# Substitutions in an antibody Fv against DCN1

The starting design is an antibody Fv modelled against Defective in cullin neddylation protein 1 (DCN1) from Yarrowia lipolytica. Nothing here was measured: the structures and all effects on binding are computed predictions.

Target sequence: MVRSDWRAQEIRRVMTFTGSKEKTARDALEKFDWNVEVAIDHILNTPQVDLSGASKVFDKYRNADSDEIDLDGTIQYITDLGLSLEEPTVLAVAMTAGSPSVGTFTRKPFVEGWAAIGGDTLPAQQKLCRSFAESMTSLNADFQKIYKFTYGFLLQEGQRVLPQETAVDYWRLLLTGKYEHLDKWLSFVTEKYKRNISRDAWNMLYEFMLFQAKDPSLESYDEDGAWPSVIDEYVEFLKE

Starting design: VH: QVQLQQSGPRLVRPSQTLSLTCAISGDSVSSHLAAWSWIRQSPSRGLEWLGRTYYESKWINKYAVSVESRITVNPDTSRNQFTLQLNSVTPEDTALYYCARLKVITMAGIYFDYWGQGTLVTVSS VL: QSALTQPASVSGSPGQSITISCTGTSSDVGEYNYVHWYQQHPDKAPKVLLYEVSRRPSGVSSRFSGSKSGNTASLTISGLQAEDQADYHCQSTDSSSTLVFGGGTKLTVL

Predicted starting complex, target first:
């Protein structure tokens, strides 16, 4: 028997026993010196995340020259997900797919992020987006993750703080219908505070919103506590 | 406050290159939250988008099919401005030229929220 | 290459409601919510009035509203006022990133 025939037979035996693809079977055989039993045991005991489905979705929207989904591809992708460009669910997609910045998806984070939660096809991603939208109807722990993600997502390279105008736009996007006093907060920021927004100020507003929901009169607010000064100033603004 | 200030010649001869400049204050030409566009307006064609430039890890340009063989839009980060160059102009290129910011929010930008003051350019021999 | 169709002119009296239409195709108006409206007073640059069919930027009066049915988007101005006399432009962005404007509608307030 020719030695090439034995190797092809061993690949087929691994594929048949494990249900794996040829590349997976060959890679395991090469790793373990063509020991069929060891290769089979390795494949069966090593969970594999199949990235091929999400990769095909990425291919549909990528710019062929850059292998990235650019602004134009992003518009098409979000539209095909059945989302409005201005709904907060879009930020859940950005977080899930590891988007590095507004208007961009890169291959590795996109494919790995979707595959990890079963977003292997566009219809599966559409279904997951409906679940994201349901989880974003209130101030909860899942929504807080998206809220916190958004700050870093909006920062441009070289920026240490978020421009106030950008923060205001995204506070309206994220918090409309979720924070009763949003208009007062935005008025305070634009009329009194008038400074760019630190990550701590951004994150601590969420904690304050949760606190205020439990104590609407702010009777238990501690000015000497761990609140950043911007929140102390806001509480003063509310009492005026 | 974002402001767009235009400059450039108001009279250009046929076959020459039309060059206009748009200086930006209150924002950066390399902002990833904006794309920078040129739009013109004439009685016969109304508003007509010509093209845009924007930064996503590198500069990306997109031009209207009607002018793509003759147009270049160039960013200038050191002066915080962008320019229009339209080659081989004819009297049909006579129009009121605007620069504008295409606002990008969430993942994509779709409308023009700040416009320059306009520059009426006449192409005449 | 698609163009958006608007009526050339519309008129109304103070206090009335008027509607301006913008008709395109399934690929620019019908399938997607990428229709935007701009108001342009004489000798001024256009100013965004509505975006994504019906959304109002901060500072735009609630007298301006928008809707879409099939391949036609509509701008409605209620409680018409003299300062509403202007040109109104619709704009579409399709998935191929082509930006196209309507021909414009001149609103006269009588």
């Amino acid at each position: 028997m020719v030695r090439s025939d034995w190797r092809a037979q061993e690949i087929r035996r691994v594929m048949t026993f494990t249900g794996s693809k040829e590349k997976t079977a060959r890679d395991a055989l090469e790793k373990f010196d063509w020991n069929v039993e060891v290769a089979i045991d390795h494949i069966l005991n090593t969970p594999q995340v199949d990235l091929s489905g999400a990769s095909k979705v990425f291919d549909k929207y990528r710019n062929a020259d850059s292998d990235e989904i650019d602004l134009d591809g992003t518009i098409q992708y979000i539209t095909d997900l059945g989302l409005s460009l201005e709904e907060p669910t879009v930020l859940a997609v950005a977080m899930t797919a590891g988007s590095p910045s507004v208007g961009t998806f890169t291959r590795k984070p996109f494919v790995e992020g979707w595959a990890a939660i079963g977003g292997d096809t566009l219809p599966a991603q559409q279904k997951l987006c409906r679940s994201f939208a349901e989880s974003m109807t209130s101030l909860n722990a899942d929504f807080q993750k998206i809220y916190k993600f958004t700050y870093g997502f909006l920062l441009q390279e070289g920026q240490r703080v978020l421009p106030q105008e950008t923060a205001v736009d995204y506070w309206r996007l994220l918090l409309t219908g979720k924070y009763e006093h949003l208009d007062k907060w935005l008025s305070f920021v634009t009329e009194k505070y008038k400074r760019n927004i630190s990550r701590d100020a951004w994150n601590m507003l969420y904690e304050f919103m949760l606190f205020q929901a439990k104590d609407p009169s702010l009777e238990s607010y501690d000015e000497d506590g761990a609140w950043p000064s911007v929140i102390d100033e806001y509480v003063e603004f509310l009492k005026e | 406050q974002v402001q767009l200030q235009q400059s450039g010649p108001r009279l250009v001869r046929p076959s020459q290159t039309l060059s206009l400049t748009c200086a930006i204050s209150g924002d950066s030409v390399s902002s990833h939250l904006a794309a920078w566009s040129w739009i013109r307006q004439s009685p016969s064609r109304g508003l007509e988008w010509l093209g845009r430039t924007y930064y996503e890890s590198k500069w990306i340009n997109k031009y209207a099919v009607s002018v793509e063989s003759r147009i270049t839009v160039n960013p200038d980060t050191s002066r915080n401005q962008f320019t229009l160059q339209l080659n081989s102009v004819t009297p049909e290129d006579t129009a009121l030229y605007y620069c504008a910011r295409l606002k990008v929010i969430t993942m994509a930008g779709i409308y023009f929220d700040y416009w320059g003051q306009g520059t009426l350019v006449t192409v005449s021999s | 290459q698609s163009a958006l169709t608007q009526p050339a002119s519309v008129s109304g009296s103070p206090g009335q409601s008027i509607t301006i239409s913008c008709t395109g195709t399934s690929s620019d108006v019908g399938e997607y919510n990428y229709v935007h409206w701009y108001q342009q007073h004489p000798d001024k640059a256009p100013k965004v009035l509505l975006y994504e069919v019906s959304r109002r930027p901060s500072g735009v009066s609630s007298r301006f509203s928008g809707s879409k049915s099939g391949n036609t988007a509509s701008l409605t101005i209620s409680g018409l006022q003299a300062e509403d006399q202007a040109d109104y432009h619709c704009q579409s962005t399709d998935s191929s990133s082509t930006l196209v404007f309507g021909g414009g509608t001149k609103l006269t307030v009588l």

Numbering runs sequentially along each chain. In CDR-H3, heavy-chain Thr106 and Met107 sit against a largely hydrophobic target surface that includes Leu85, Val90, Phe105, Phe153 and Leu173. CDR-H1 lies over target Val102 and Gln156, while CDR-H2 meets Asp70, Leu71 and Asp72. The light chain follows the target helix bearing Gln76 and Thr79 into the loop from Ser84 to Glu86.

Each candidate is built on, and compared with, the incumbent, the best design so far.

## Heavy-chain Leu33Ala

If the binder is given heavy-chain Leu33Ala, it is predicted to bind the target worse. Leucine rests against target Val102 and Thr166, whereas alanine only grazes Gln156. Neighbouring heavy-chain Ser30 and His32 also lose hydrogen bonds to the target. New contacts appear elsewhere, but the longer side chain seems to help seat CDR-H1. Leucine stays.

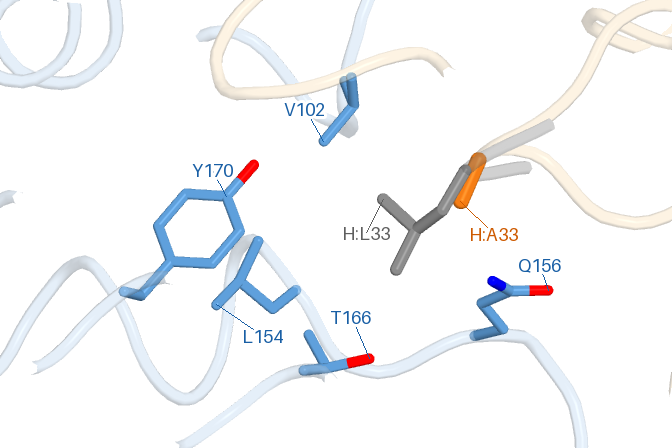
Heavy-chain Leu33Ala, with the old side chain in gray, the new one in orange, and target residues including Val102, Gln156 and Thr166 in blue. Dashes in these pictures mark polar contacts in a single prediction; the text follows the consensus of the predictions, so the two can differ.

## Heavy-chain Glu56His

The heavy-chain Glu56His variant is expected to bind about as well as the incumbent. This CDR-H2 glutamate lies against target Asp70 and Gly103 and hydrogen-bonds to the Leu71 backbone. Histidine keeps the Gly103 contact and bonds instead to Thr104 and the Val102 backbone. The light chain loses bonds to target Leu85 and Glu86, which may offset any gain. The substitution is not kept.

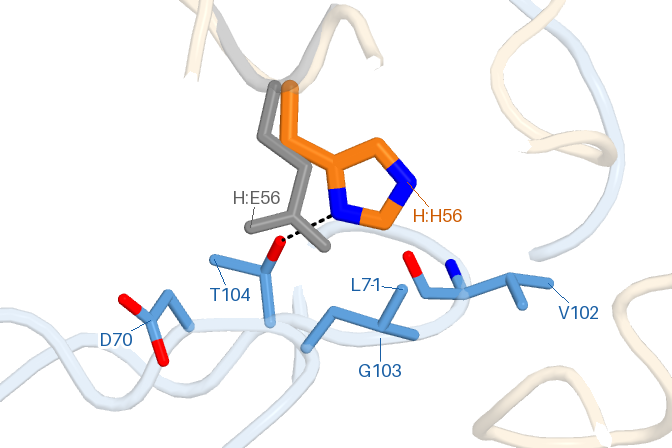
Heavy-chain Glu56His beside target Asp70, Leu71, Val102, Gly103 and Thr104.

## Heavy-chain Glu56Asn

Computed for heavy-chain Glu56Asn: tighter binding to the target. Asparagine hydrogen-bonds to target Ser101, Thr104 and the Val102 backbone, which heavy-chain Tyr54 now also engages. A short, neutral amide plausibly suits this loop better than a carboxylate pressed against target Asp70. Histidine also removes the negative charge, so the fit of the amide probably matters. This candidate becomes the incumbent.

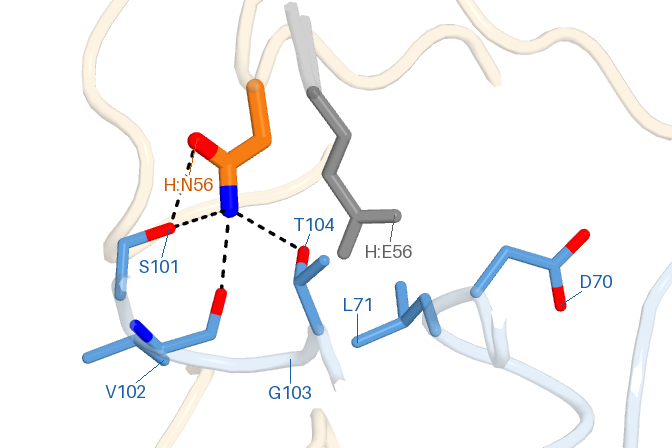
Heavy-chain Glu56Asn with target Asp70, Ser101, Val102 and Thr104.

## Light-chain Glu52Asn

For light-chain Glu52Asn, the prediction is that binding holds. The CDR-L2 glutamate hydrogen-bonds to target Ser84 and the Leu85 backbone, while asparagine bonds to Glu86. Heavy-chain contacts are both gained and lost, and the exchange looks even. Glutamate remains.

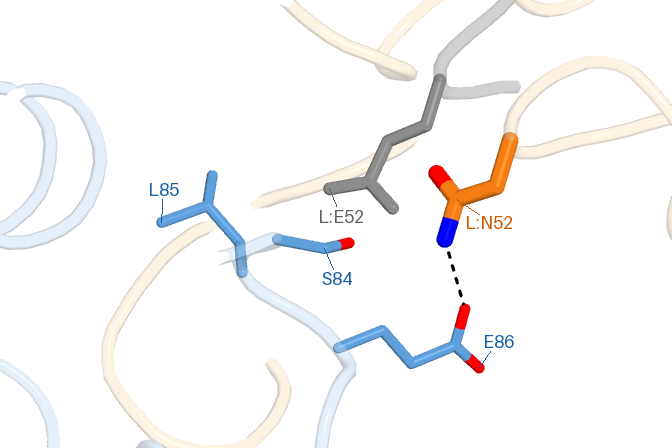
Light-chain Glu52Asn next to target Ser84, Leu85 and Glu86.

## Heavy-chain Ile105Arg

Given heavy-chain Ile105Arg, the binder is predicted to bind no differently. Isoleucine leans on target Glu86. Arginine adds salt bridges to Glu86 and Asp169, a bond to the Asp169 backbone and packing against Tyr170. The cost of desolvating these charges, along with hydrogen bonds lost by heavy-chain Asn56 and light-chain Tyr51, may cancel the benefit. The incumbent stands.

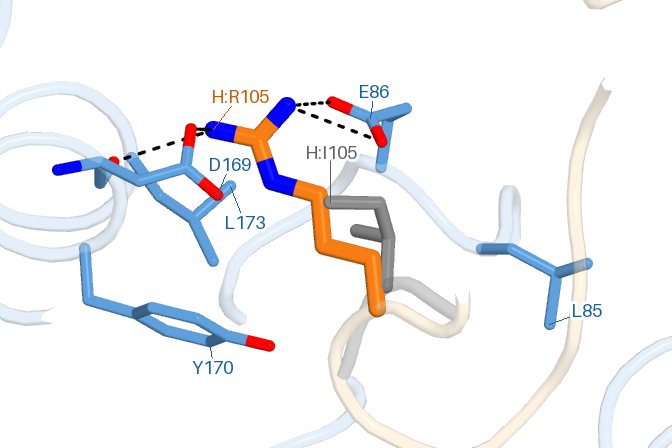
Heavy-chain Ile105Arg among target Glu86, Asp169 and Tyr170.

## Light-chain Glu31Arg

The light-chain Glu31Arg variant is expected to bind more avidly than the incumbent. Glutamate at this CDR-L1 position has no lasting contact with the target, but arginine forms a salt bridge with target Asp80. The charge reversal probably helps by pairing an acid at the edge of the site, at the price of a little packing elsewhere. Arg31 is carried forward.

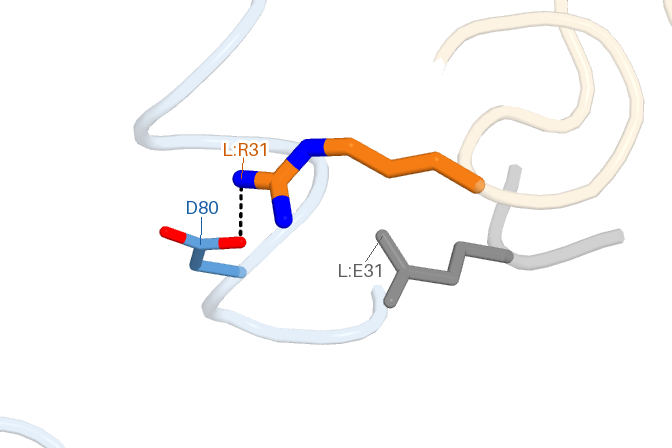
Light-chain Glu31Arg and target Asp80.

## Heavy-chain Tyr54Met

Computed for heavy-chain Tyr54Met: weaker binding to the target. Both side chains lie against target Leu71, and a few contacts are gained elsewhere, so the contacts do not explain the decline. The rigid ring may support CDR-H2 better than a flexible chain does. Tyrosine is retained.

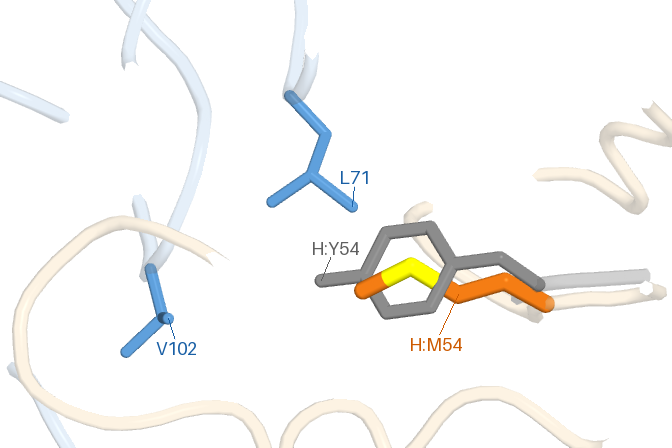
Heavy-chain Tyr54Met near target Leu71 and Val102.

## Heavy-chain Ile60Phe

With heavy-chain Ile60Phe, modelled binding holds. Neither residue engages the target consistently from this part of CDR-H2, so the ring apparently has nothing to add, although the light chain picks up some contacts. The candidate is set aside.

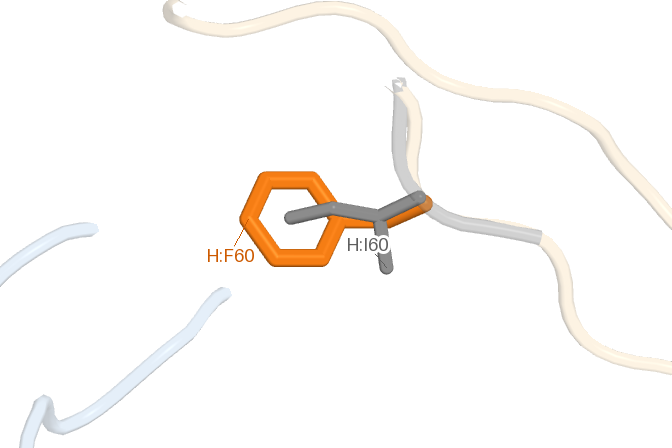
Heavy-chain Ile60Phe, with no target residue near enough to draw.

## Heavy-chain Thr106Met / light-chain Thr93Phe

If the binder receives heavy-chain Thr106Met / light-chain Thr93Phe, it is predicted to bind better. Methionine gives up threonine's hydrogen bond to the target Leu85 backbone but keeps the packing against Val90 and Leu91. It also spreads over Glu86, Tyr170 and Leu173 and gains a backbone-to-backbone bond with Gly103.

In CDR-L3, phenylalanine brings a previously unengaged position against target Asp72, Ile75 and Gln76. Fuller packing at both sites may outweigh the losses, which include the salt bridge from heavy-chain Lys103 to target Asp169. Neither substitution can be credited alone, and both enter the incumbent.

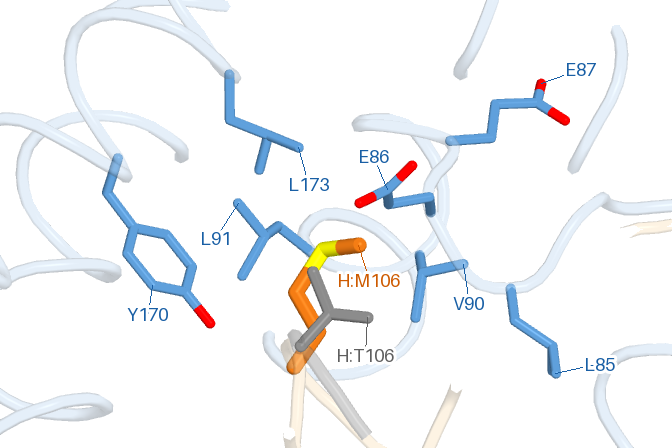
Heavy-chain Thr106Met amid target Glu86, Val90, Leu91, Tyr170 and Leu173.

## Heavy-chain Met107Phe / light-chain Leu99Glu

The heavy-chain Met107Phe / light-chain Leu99Glu variant is expected to bind about as well as the incumbent. Phenylalanine keeps methionine's contacts, including target Phe105 and Phe153, and adds Ala94 and Ser99. Light-chain position 99 has no stable target contact either way. The pocket appears to accept a ring, though hydrogen bonds lost by heavy-chain Asn56 may offset the extra packing. Neither substitution is kept.

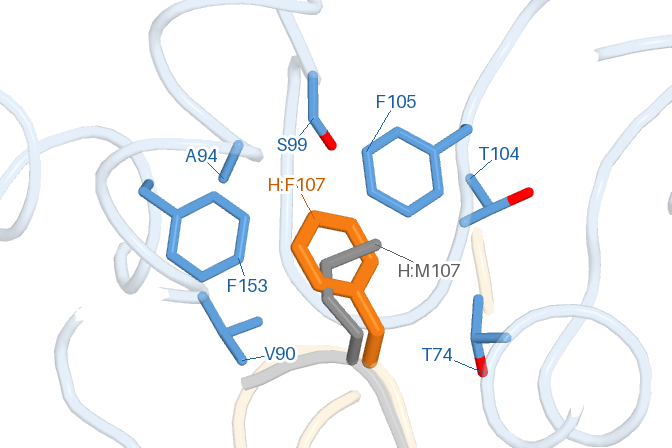
Heavy-chain Met107Phe with target Thr74, Val90, Ala94, Phe105 and Phe153.

## Heavy-chain Met106Asp / light-chain Phe93Lys

Computed for heavy-chain Met106Asp / light-chain Phe93Lys: essentially unaltered binding. Aspartate covers less surface than methionine, but retains target Val90, Leu91 and the Gly103 backbone bond, and adds a side-chain bond to Tyr170. Of phenylalanine's partners, lysine keeps only Ile75. Heavy-chain Lys103 regains target Asp169, so polar contacts may be replacing lost packing. The incumbent is unchanged.

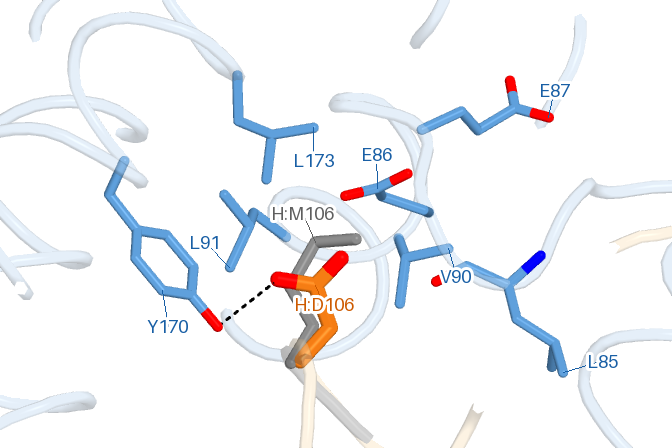
Heavy-chain Met106Asp beside target Val90, Leu91 and Tyr170.

## Heavy-chain Ser31Tyr/Val104Arg

For heavy-chain Ser31Tyr/Val104Arg, predicted binding worsens sharply. Serine only brushes target Gln156, while tyrosine hydrogen-bonds to Thr166. Arginine abandons valine's packing against target Leu71 and bonds to the Val102 backbone. Heavy-chain His32 and Asn56 lose their contacts with Val102, and heavy-chain Leu33 leaves target Thr166. A long, charged residue may be crowding a nonpolar spot, but the tyrosine could also be disturbing CDR-H1. Both are dropped.

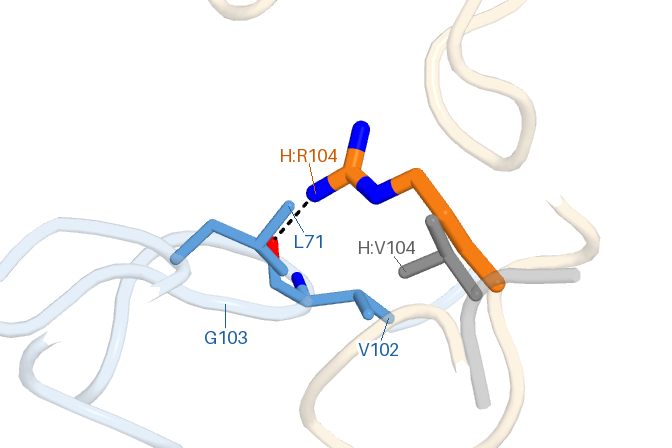
Heavy-chain Val104Arg near target Leu71, Val102 and Gly103.

## Heavy-chain Val104Leu / light-chain Leu99Tyr

Given heavy-chain Val104Leu / light-chain Leu99Tyr, the binder is expected to bind much as before. Leucine preserves valine's contact with target Leu71, and tyrosine, at a previously unengaged position, just skims Leu71 and Asp72. Heavy-chain His32 shifts from target Val102 toward Leu154, Leu155 and Gln156. A slightly larger aliphatic residue seems tolerated, but the incumbent stays.

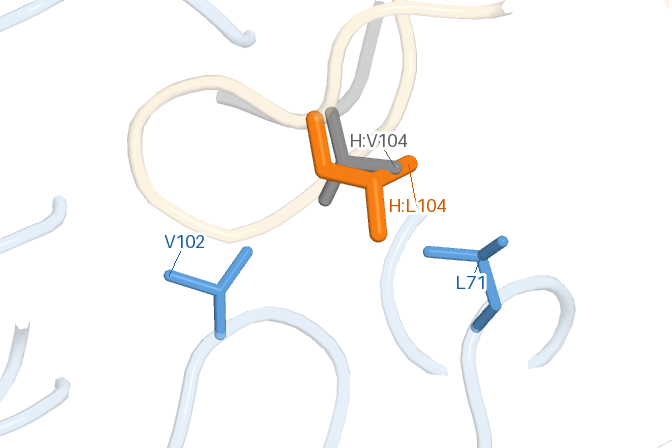
Heavy-chain Val104Leu alongside target Leu71 and Val102.

## Heavy-chain Met106His

The heavy-chain Met106His variant is predicted to bind less avidly than the incumbent. Histidine hydrogen-bonds to target Glu86 and the Leu85 backbone. However, it loses Val90, Leu91 and the Gly103 backbone bond, all of which methionine and aspartate share. Heavy-chain Met107 also loses its backbone bond to target Thr74. Since the aspartate candidate holds up, ring shape is a likelier cause than polarity alone. Methionine stays.

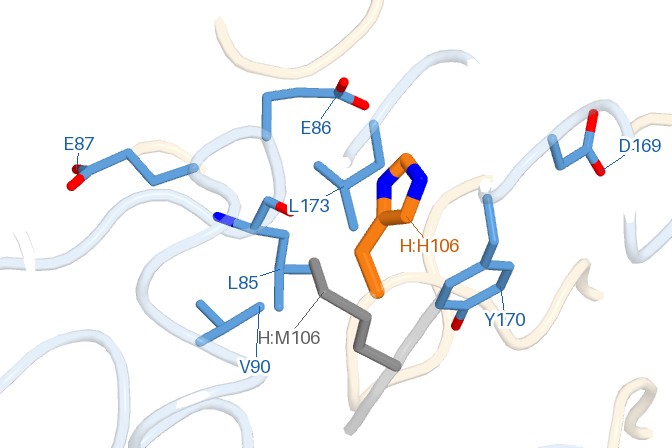
Heavy-chain Met106His with target Leu85, Glu86, Val90, Tyr170 and Leu173.

## The resulting design

The best design of the series carries heavy-chain Glu56Asn/Thr106Met and light-chain Glu31Arg/Thr93Phe. It is predicted to bind far better than the start, and its interface is modelled with confidence.

Final sequence: VH: QVQLQQSGPRLVRPSQTLSLTCAISGDSVSSHLAAWSWIRQSPSRGLEWLGRTYYNSKWINKYAVSVESRITVNPDTSRNQFTLQLNSVTPEDTALYYCARLKVIMMAGIYFDYWGQGTLVTVSS VL: QSALTQPASVSGSPGQSITISCTGTSSDVGRYNYVHWYQQHPDKAPKVLLYEVSRRPSGVSSRFSGSKSGNTASLTISGLQAEDQADYHCQSFDSSSTLVFGGGTKLTVL

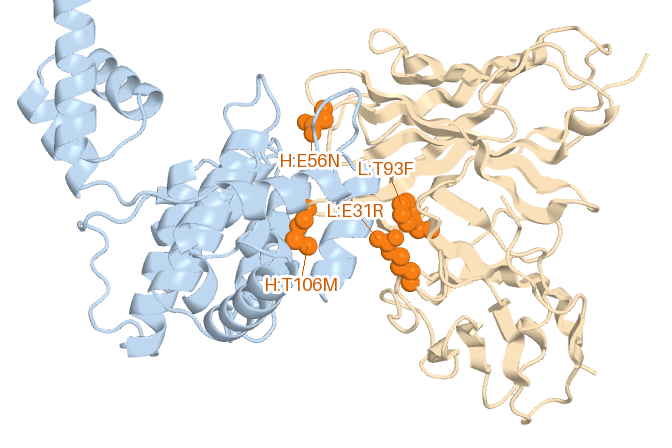
The whole final complex, with the target in pale blue, the binder in pale orange and side chains that differ from the start as orange spheres.

## What DCN1 wants from a binder

The predictions favor a CDR-H3 seated in the target's hydrophobic patch. Heavy-chain position 106 does best when it reaches target Val90 and Leu91 while its backbone bonds to Gly103. Methionine does this, as does aspartate in the company of light-chain Lys93. Heavy-chain position 107 accepts methionine or phenylalanine, and position 104 suits valine or leucine against target Leu71.

Around that core, the predictions favor heavy-chain leucine at 33, tyrosine at 54 and asparagine at 56, the last facing the target loop from Ser101 to Thr104. On the light chain they favor arginine at 31, opposite target Asp80, and possibly a side chain at 93 long enough to reach target Ile75.

On the heavy chain, they argue against alanine at 33, methionine at 54, histidine at 106 and especially Tyr31 combined with Arg104. Extra salt bridges or packing do not reliably improve predicted binding, so each new contact should be weighed against what is lost elsewhere in the interface.